Designing a nanobody against a bacterial Ogr/Delta-type zinc finger protein

The target is a bacterial protein containing an Ogr/Delta-type zinc finger domain. The site combines a helical surface with neighbouring strands and loops. All structures here are computed, and every effect on binding is a prediction rather than a measurement.

Target sequence: MKRINIKCPYCGSRAYLRPASVVYGDHTDDAGAKLYVCARYPACDAYVAAHKDTLLPMGTLADRNLRRKRMEAHSALNQLIGSGIMTRKQAYRWLQIQLGLPESEAHIAKFSELRCQKVIELCRALSRAQTRAA

Starting nanobody: QVQLVESGGGLVQPGGSLRLSCAASRSLSRFFWTGWYRQAPGKERESVASHRSDGTTNYADSVKGRFTISRDNAKNTVYLQMNSLKPEDTAVYYCTTIDLIYESTSWGQGTQVTVSS

The two are predicted to dock like this:
């Protein structure tokens, strides 16, 4: 089992792999879900999910503001996927192209607030263009 | 793994109402986004309504003022109240979610809504 040393980008404290219930409570009903959580949580509220299989971090630790922006980016992308404009695979390939990112970096859990905002704007622009072409 | 089960569809006359339900196998607090889509025969699936974890709702122009999305956290259920139904609302309605932790998308099996005289 690999040991991962992660520093919180907000306060410099170490982040530890902990059960998701530390943040979301027992009502998550997924005992296996893990997060990398800032040692100063909840005073420093940064965390990020761990991959289920590898337990490696899915991206960078995020505070409340960044998490909100990442959620908004996910919502925008899901609207494109759900509307049938593109499949999930096509959408993530499209993000790679639009953002100039390699596949390994085209994950919203790795994005800054600025990049999340760019995703949101790109998704809205594409939706508008598809509506006009109808 | 999240299972979504839609219910409440059926045959209704124009001007009627239906309430669709989407029962989730996990707490709704687990999802940062839930939504309803529909697909009419021979048409592409289209967004109808969505509800984000921050309370924000969004509606397609064609249903604004007639449809309302809501949630009951105690029952792990998302609802779509559909009023003043029109023949063009005839479609299979799908519930969908995005998991907050793993970012995985889930879809229900769909429920048929038919609006005809």

Residues are numbered sequentially, without an antibody numbering scheme. At the start, the nanobody's CDR1 loop meets the target's Asp29, Asp30 and Met71, while CDR3 reaches target Tyr24, Ala33, Lys52, His74 and Arg88. The framework rests against target Gln79 and Gly82. Each step mutates the reference, meaning the best nanobody so far, and is compared with it.

1. What happens when Ile98Leu and Ile101Leu are made together in CDR3? Ile98 only grazes the target's His74 and Asn78, while Ile101 lies against target Tyr24 and Ala33. The variant is predicted to bind more tightly and becomes the reference. Leu98 settles against target Met71, His74 and Ser75, and Leu101 keeps Tyr24 while trading Ala33 for Leu35. Binder Thr105 gains a hydrogen bond to target Asn78. Leucine branches farther from the backbone than isoleucine, which may improve the fit, though neither mutation can be credited separately.

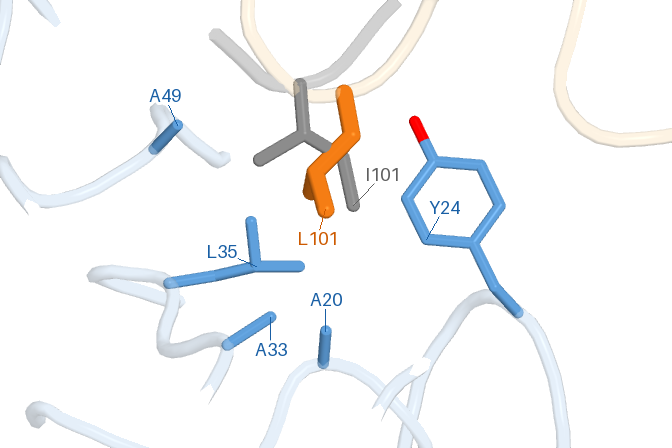
Ile101Leu near target Tyr24, Ala33 and Leu35, with the old side chain gray, the new one orange and target residues blue. Only one of the repeated predictions is pictured each time, with dashes for its possible hydrogen bonds; the text counts only contacts that most of the models share.

2. How does CDR1 respond to Ser27Gly with Arg30Gln? The backbone of Ser27 hydrogen-bonds to the target's Asp29, and Arg30 brushes target Asp29 and Asp30. The pair is predicted to weaken binding greatly, and no reliable complex emerges. Glycine may loosen the loop, and glutamine removes a positive charge beside two acids; either could be responsible.

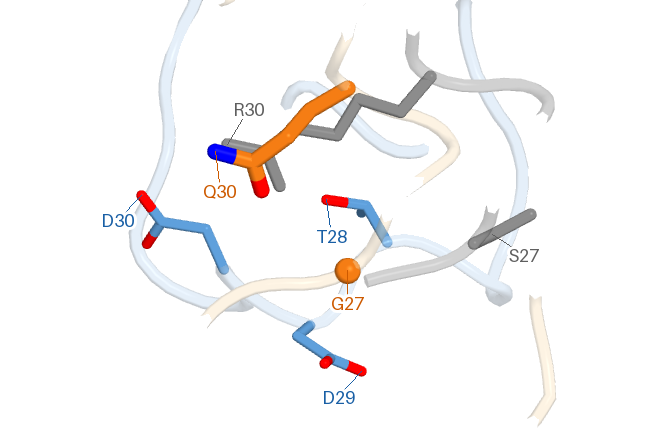
Arg30Gln and Ser27Gly beside target Thr28, Asp29 and Asp30.

3. What follows from Phe32Tyr in CDR1 and Leu98Ile in CDR3? Phe32 rests on the target's Met71 and Glu72, and Leu98 on target Met71, His74 and Ser75. This variant is expected to be a weaker binder. Each new side chain keeps only Met71, and hydrogen bonds gained elsewhere apparently do not compensate. Poorer packing on the helix is a plausible cause, although the effects of the added hydroxyl and the altered branching cannot be separated.

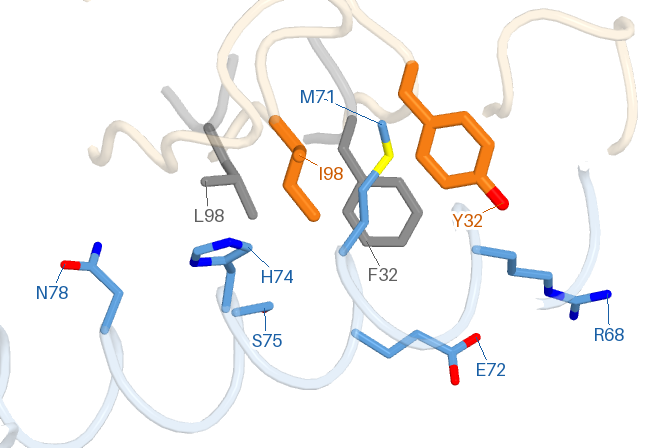
Leu98Ile and Phe32Tyr with target Met71, Glu72, His74 and Ser75.

4. What does Leu101Trp do in CDR3? Leu101 sits against the target's Tyr24 and Leu35. The mutation is expected to hurt badly, and the nanobody can no longer be placed with confidence. Tryptophan's rigid double ring is probably too large for a spot that accommodates leucine or isoleucine.

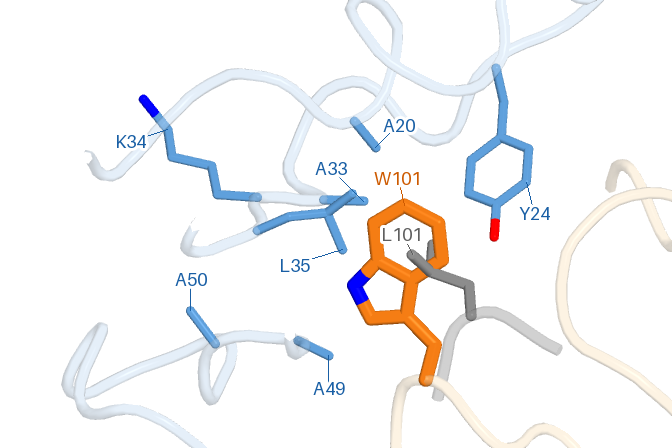
Leu101Trp among target Tyr24, Ala33, Leu35 and Ala49.

5. And Phe32Met combined with Leu98Trp? Both original residues touch the target's Met71, with Phe32 also reaching Glu72 and Leu98 reaching His74 and Ser75. The variant is predicted to bind far more weakly, with no dependable binding geometry. Tryptophan may crowd the helix, or methionine may poorly replace the flat ring beside it.

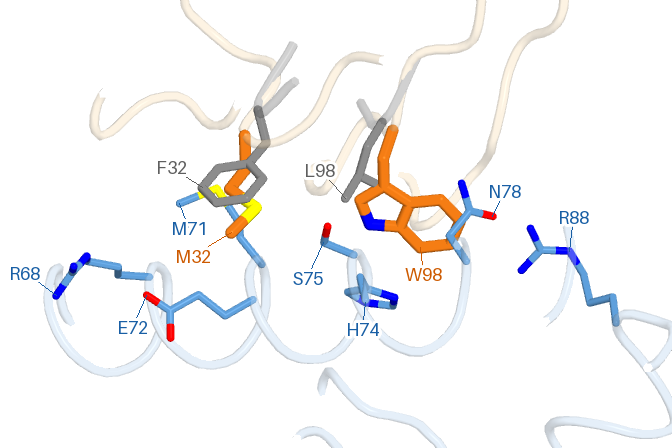
Leu98Trp and Phe32Met near target Met71, Glu72, His74 and Ser75.

6. What comes of Trp33Glu in CDR1? Trp33 leans on the target's Ser75 and hydrogen-bonds to it. The mutation is predicted to strengthen binding greatly, giving a new reference. Glu33 keeps a hydrogen bond to Ser75, and binder Arg52 adds another. Binder Arg26 now bonds to the backbone of target Asp29, and binder Thr105 packs against target Asn78. A smaller, polar side chain may suit the serine's hydroxyl and leave room for Arg52 to approach.

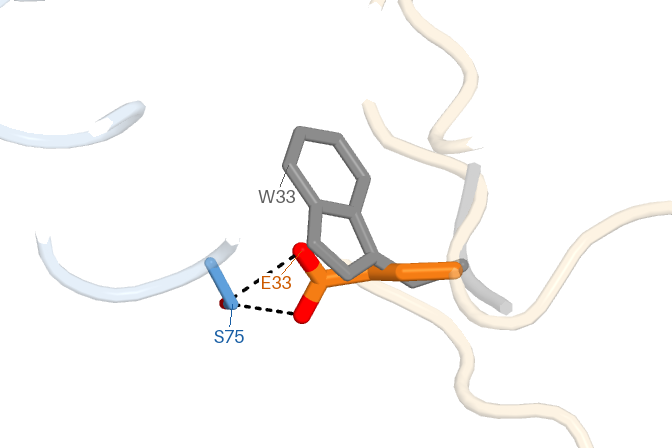
Trp33Glu beside target Ser75.

7. How does the new reference take Ser27Gly with Phe32Leu, both in CDR1? Ser27 now just skims the target's His27, and Phe32 lies on target Met71. A much weaker binder is expected. The backbone of Gly27 bonds to target Asp29, and Leu32 touches Met71 and His74, but binder Leu98 loses Met71 and Ser75. The ring at position 32 may help seat Leu98, though a more flexible loop could also be to blame.

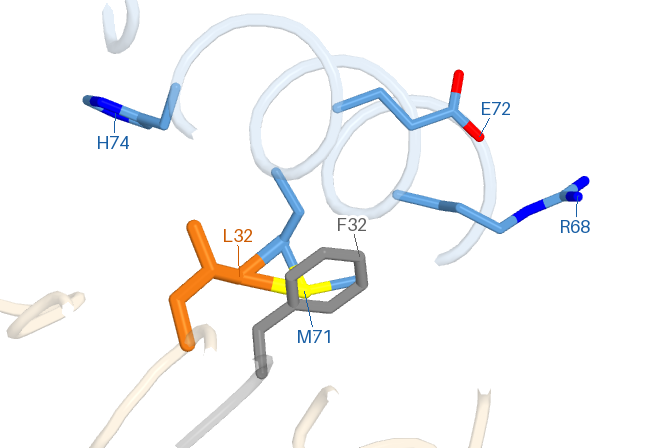
Phe32Leu with target Met71, Glu72 and His74.

8. What is the effect of Asp54His in CDR2 and Asp99Phe in CDR3? Asp54 has no lasting contact with the target, and Asp99 only grazes target Met71. Together they are predicted to weaken binding. His54 comes just within reach of target Arg68, and Phe99 of target Asp30 and Met71, while binder Tyr102 gains target Ala49 and Met58. These contacts do not explain the loss.

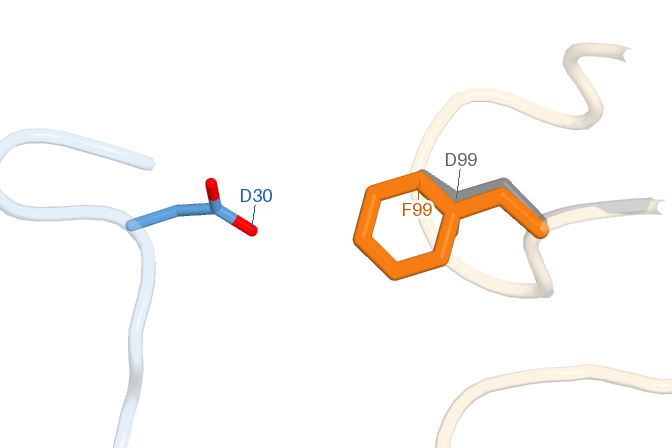
Asp99Phe near target Asp30.

9. Does it matter which basic residue CDR1 carries, as in Arg26Lys? Arg26 bonds to the backbone of the target's Asp29 and forms a salt bridge with target Asp30, but lies near the like charge of target Lys52. Predicted binding is about the same, so the reference stays. Lys26 makes only glancing contact with target Thr28, Asp29 and Asp30, and binder Arg30 loses its own salt bridge to Asp30. Binder Arg45 gains a bond to the backbone of target Gly82. The lost charge pairs seem to contribute little overall.

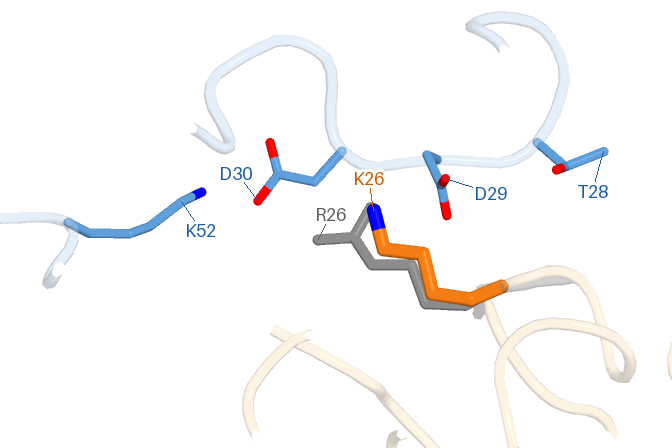
Arg26Lys beside target Thr28, Asp29, Asp30 and Lys52.

10. What about Phe32Met with Leu101Ile? Phe32 contacts the target's Met71, and Leu101 contacts target Tyr24 and Leu35. The combination is expected to hurt considerably. Met32 touches Met71 and His74, and Ile101 trades Leu35 for target Ala33. Binder Leu98 loses Met71 and Ser75, and binder Arg52 loses its bond to Ser75. As in step 7, replacing the ring coincides with Leu98 losing contacts, which suggests the two work together, but Ile101 may share responsibility.

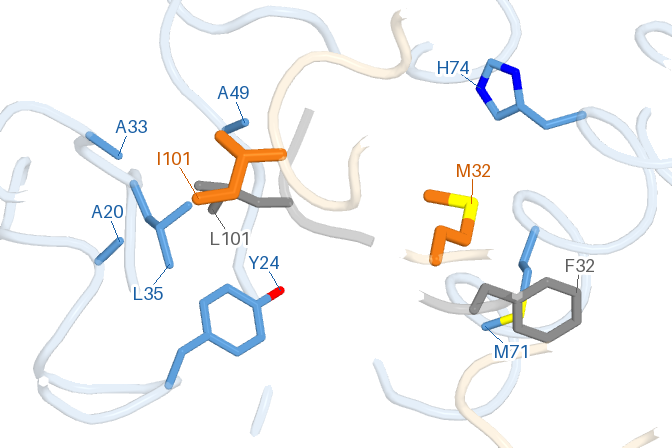
Leu101Ile and Phe32Met with target Tyr24, Ala33, Leu35, Met71 and His74.

11. What does Leu98Tyr do on its own? Leu98 nestles against the target's Met71, His74 and Ser75. The variant is predicted to bind much more weakly, and its position on the target is uncertain. A long ring tipped with a hydroxyl probably cannot fit where the compact leucine does.

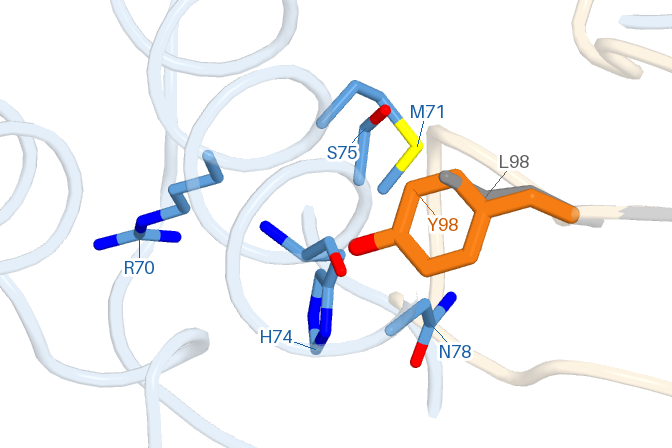
Leu98Tyr, laid onto the reference's pose, near target Met71, His74 and Ser75.

12. How does Asp99Tyr fare at the next position in CDR3? Asp99 makes only slight contact with the target's Met71. The mutation is expected neither to help nor to hurt appreciably, and is not kept. Tyr99 packs against target Asp30 and hydrogen-bonds to it, and binder Leu101 also reaches Asp30. There is evidently room for a ring here, but the new bond may merely replace bonds to water.

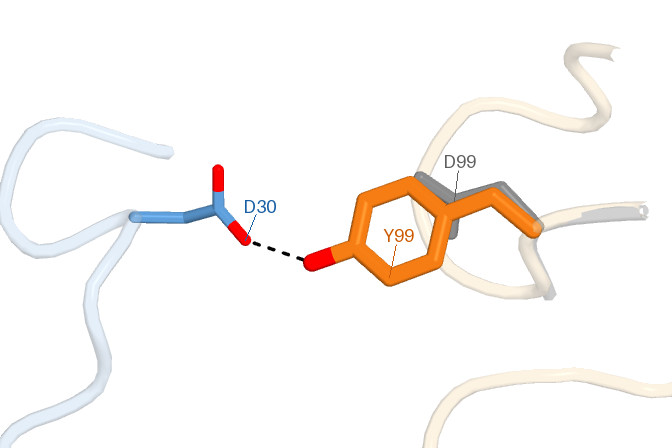
Asp99Tyr beside target Asp30.

13. What results from Leu98His with Leu101Glu? Leu98 covers the target's Met71, His74 and Ser75, and Leu101 covers target Tyr24 and Leu35. The pair is predicted to weaken binding sharply, leaving no trustworthy model of the complex. Both mutations put polar groups against partly hydrophobic surfaces, where shedding water would probably be costly.

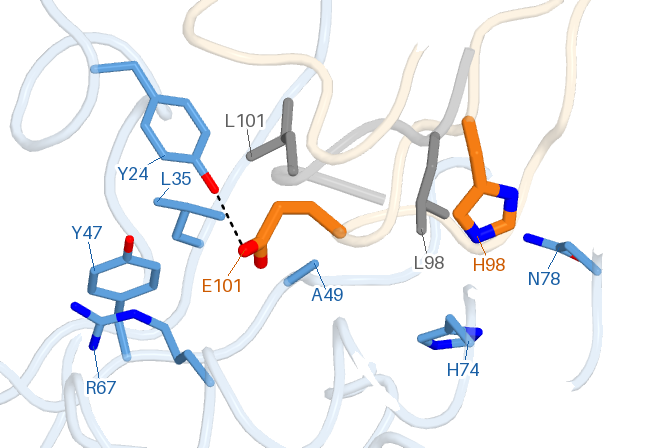
Leu101Glu and Leu98His among target Tyr24, Leu35, His74 and Asn78.

14. What does Thr56Val change in CDR2? Thr56 has no consistent partner on the target. Predicted binding is essentially unchanged, and the reference stands. Val56 also stays clear of the target, so swapping a hydroxyl for a methyl group probably matters little. Binder Arg52 exchanges its bond to target Ser75 for a salt bridge with target Glu72.

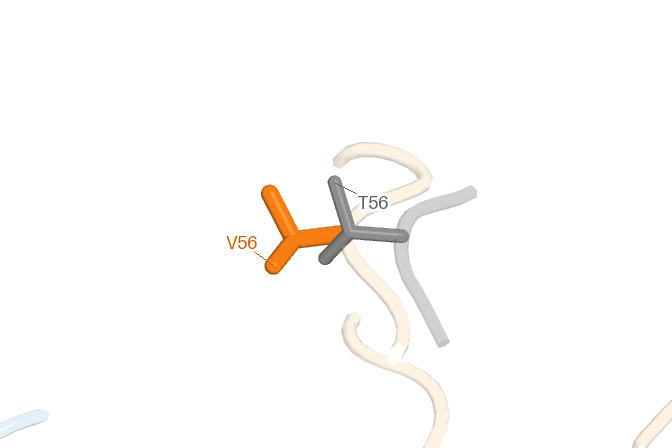
Thr56Val, with no target residue close enough to be drawn.

15. What happens when Asp99Ala and Glu103Gln remove two charges from CDR3? Asp99 brushes the target's Met71, while Glu103 lies against target Met71, His74 and Ala109 and hydrogen-bonds to His74. This variant is expected to be a stronger binder and becomes the reference. Ala99 still hardly meets Met71, and Gln103 keeps its packing on Met71 and His74 without the hydrogen bond. Binder Tyr102 gains target Ala49 and a bond to the backbone of target Ala50, while binder Thr105 loses its hold on target Asn78. A less acidic loop may settle more easily, but removing the charge at 99 did not help in steps 8 and 12, so that alone is an unlikely explanation.

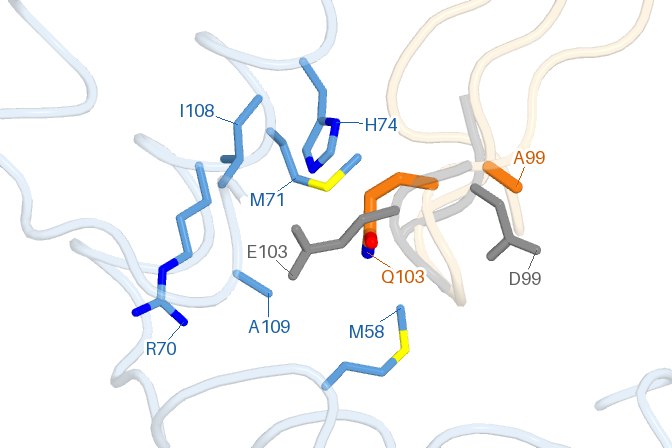
Glu103Gln and Asp99Ala near target Met58, Met71, His74 and Ala109.

16. How do Arg26Phe in CDR1 and Leu100Phe in CDR3 compare? Arg26 now rests on the target's Asp29, and Leu100 on target Tyr24. The variant is predicted to bind about as tightly as the reference and is set aside. Both rings keep those contacts, and Phe100 adds target Met71. Unless their effects cancel, both positions seem tolerant, and position 26 appears not to need its charge.

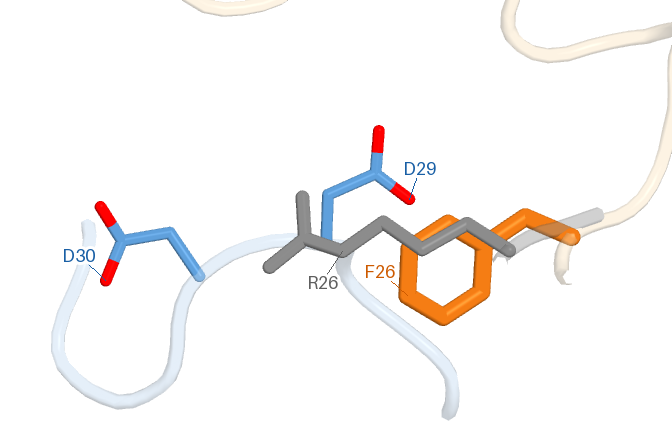
Arg26Phe beside target Asp29 and Asp30.

17. What follows from Leu98Asn, which keeps roughly the same shape? Leu98 still meets the target's Met71, His74 and Ser75. The mutation is expected to hurt severely, and no convincing binding arrangement is found. Asparagine branches like leucine but ends in a polar amide, suggesting that this position needs hydrophobic character as well as the right size.

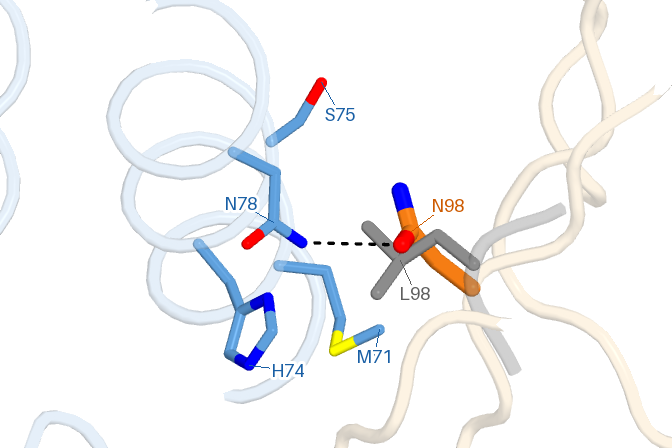
Leu98Asn with target Met71, His74, Ser75 and Asn78.

18. What do Tyr102Thr and Thr105Ser do in CDR3? Tyr102 spreads across the target's Ala33, Ala49, Lys52 and Met58 and bonds to the backbone of target Ala50, while Thr105 skims target Asn78 and Arg88. The variant is predicted to bind far more weakly. Thr102 retains only a faint contact with Met58, whereas Ser105 sits much as Thr105 did. Losing the tyrosine's broad surface is the likelier cause, though it is not tested alone.

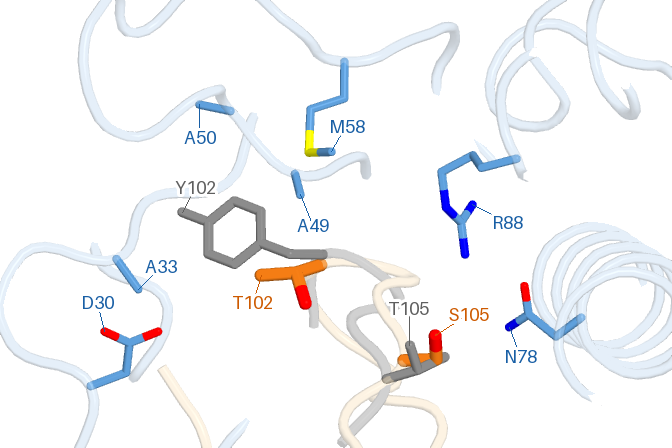
Tyr102Thr and Thr105Ser with target Ala33, Ala49, Ala50, Met58, Asn78 and Arg88.

The best design overall comes from step 15 and carries Trp33Glu, Ile98Leu, Asp99Ala, Ile101Leu and Glu103Gln. It is predicted to bind much more tightly than the starting nanobody, and its interface is modelled with confidence.

Final nanobody: QVQLVESGGGLVQPGGSLRLSCAASRSLSRFFETGWYRQAPGKERESVASHRSDGTTNYADSVKGRFTISRDNAKNTVYLQMNSLKPEDTAVYYCTTLALLYQSTSWGQGTQVTVSS

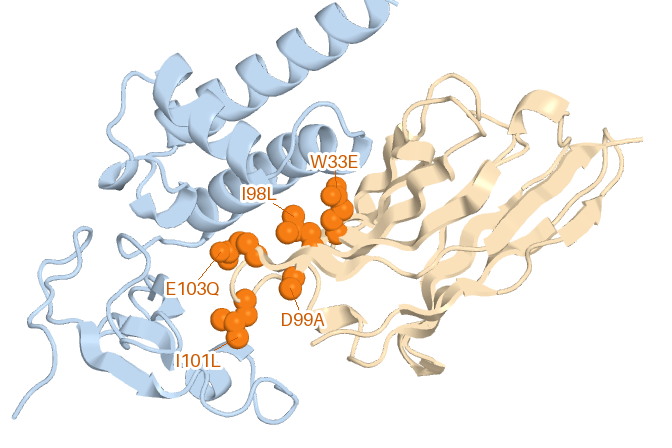
The final complex, with the target pale blue, the nanobody pale orange and side chains that differ from the start shown as orange spheres.

On the target's helix at Met71, His74 and Ser75, the predictions favor a compact hydrophobic side chain at binder position 98, with leucine the best tried. They favor keeping binder Phe32 beside it, although that residue is never changed alone. Facing target Ser75, they clearly prefer glutamate to tryptophan at binder position 33.

Across the target's strands and loops, they favor binder Tyr102 for its broad contact and backbone hydrogen bond. They also favor leucine at 101, which meets target Tyr24 and Leu35 in earlier models and Asp30 in the final one. Binder Ala99 and Gln103 are favored as a pair, while positions 26, 56 and probably 100 allow some freedom.

The predictions argue against aromatic or polar residues at binder position 98 and tryptophan at 101. With less certainty, because the mutations come in pairs, they also discourage glycine at 27, a charge at 101 and a small side chain at 102.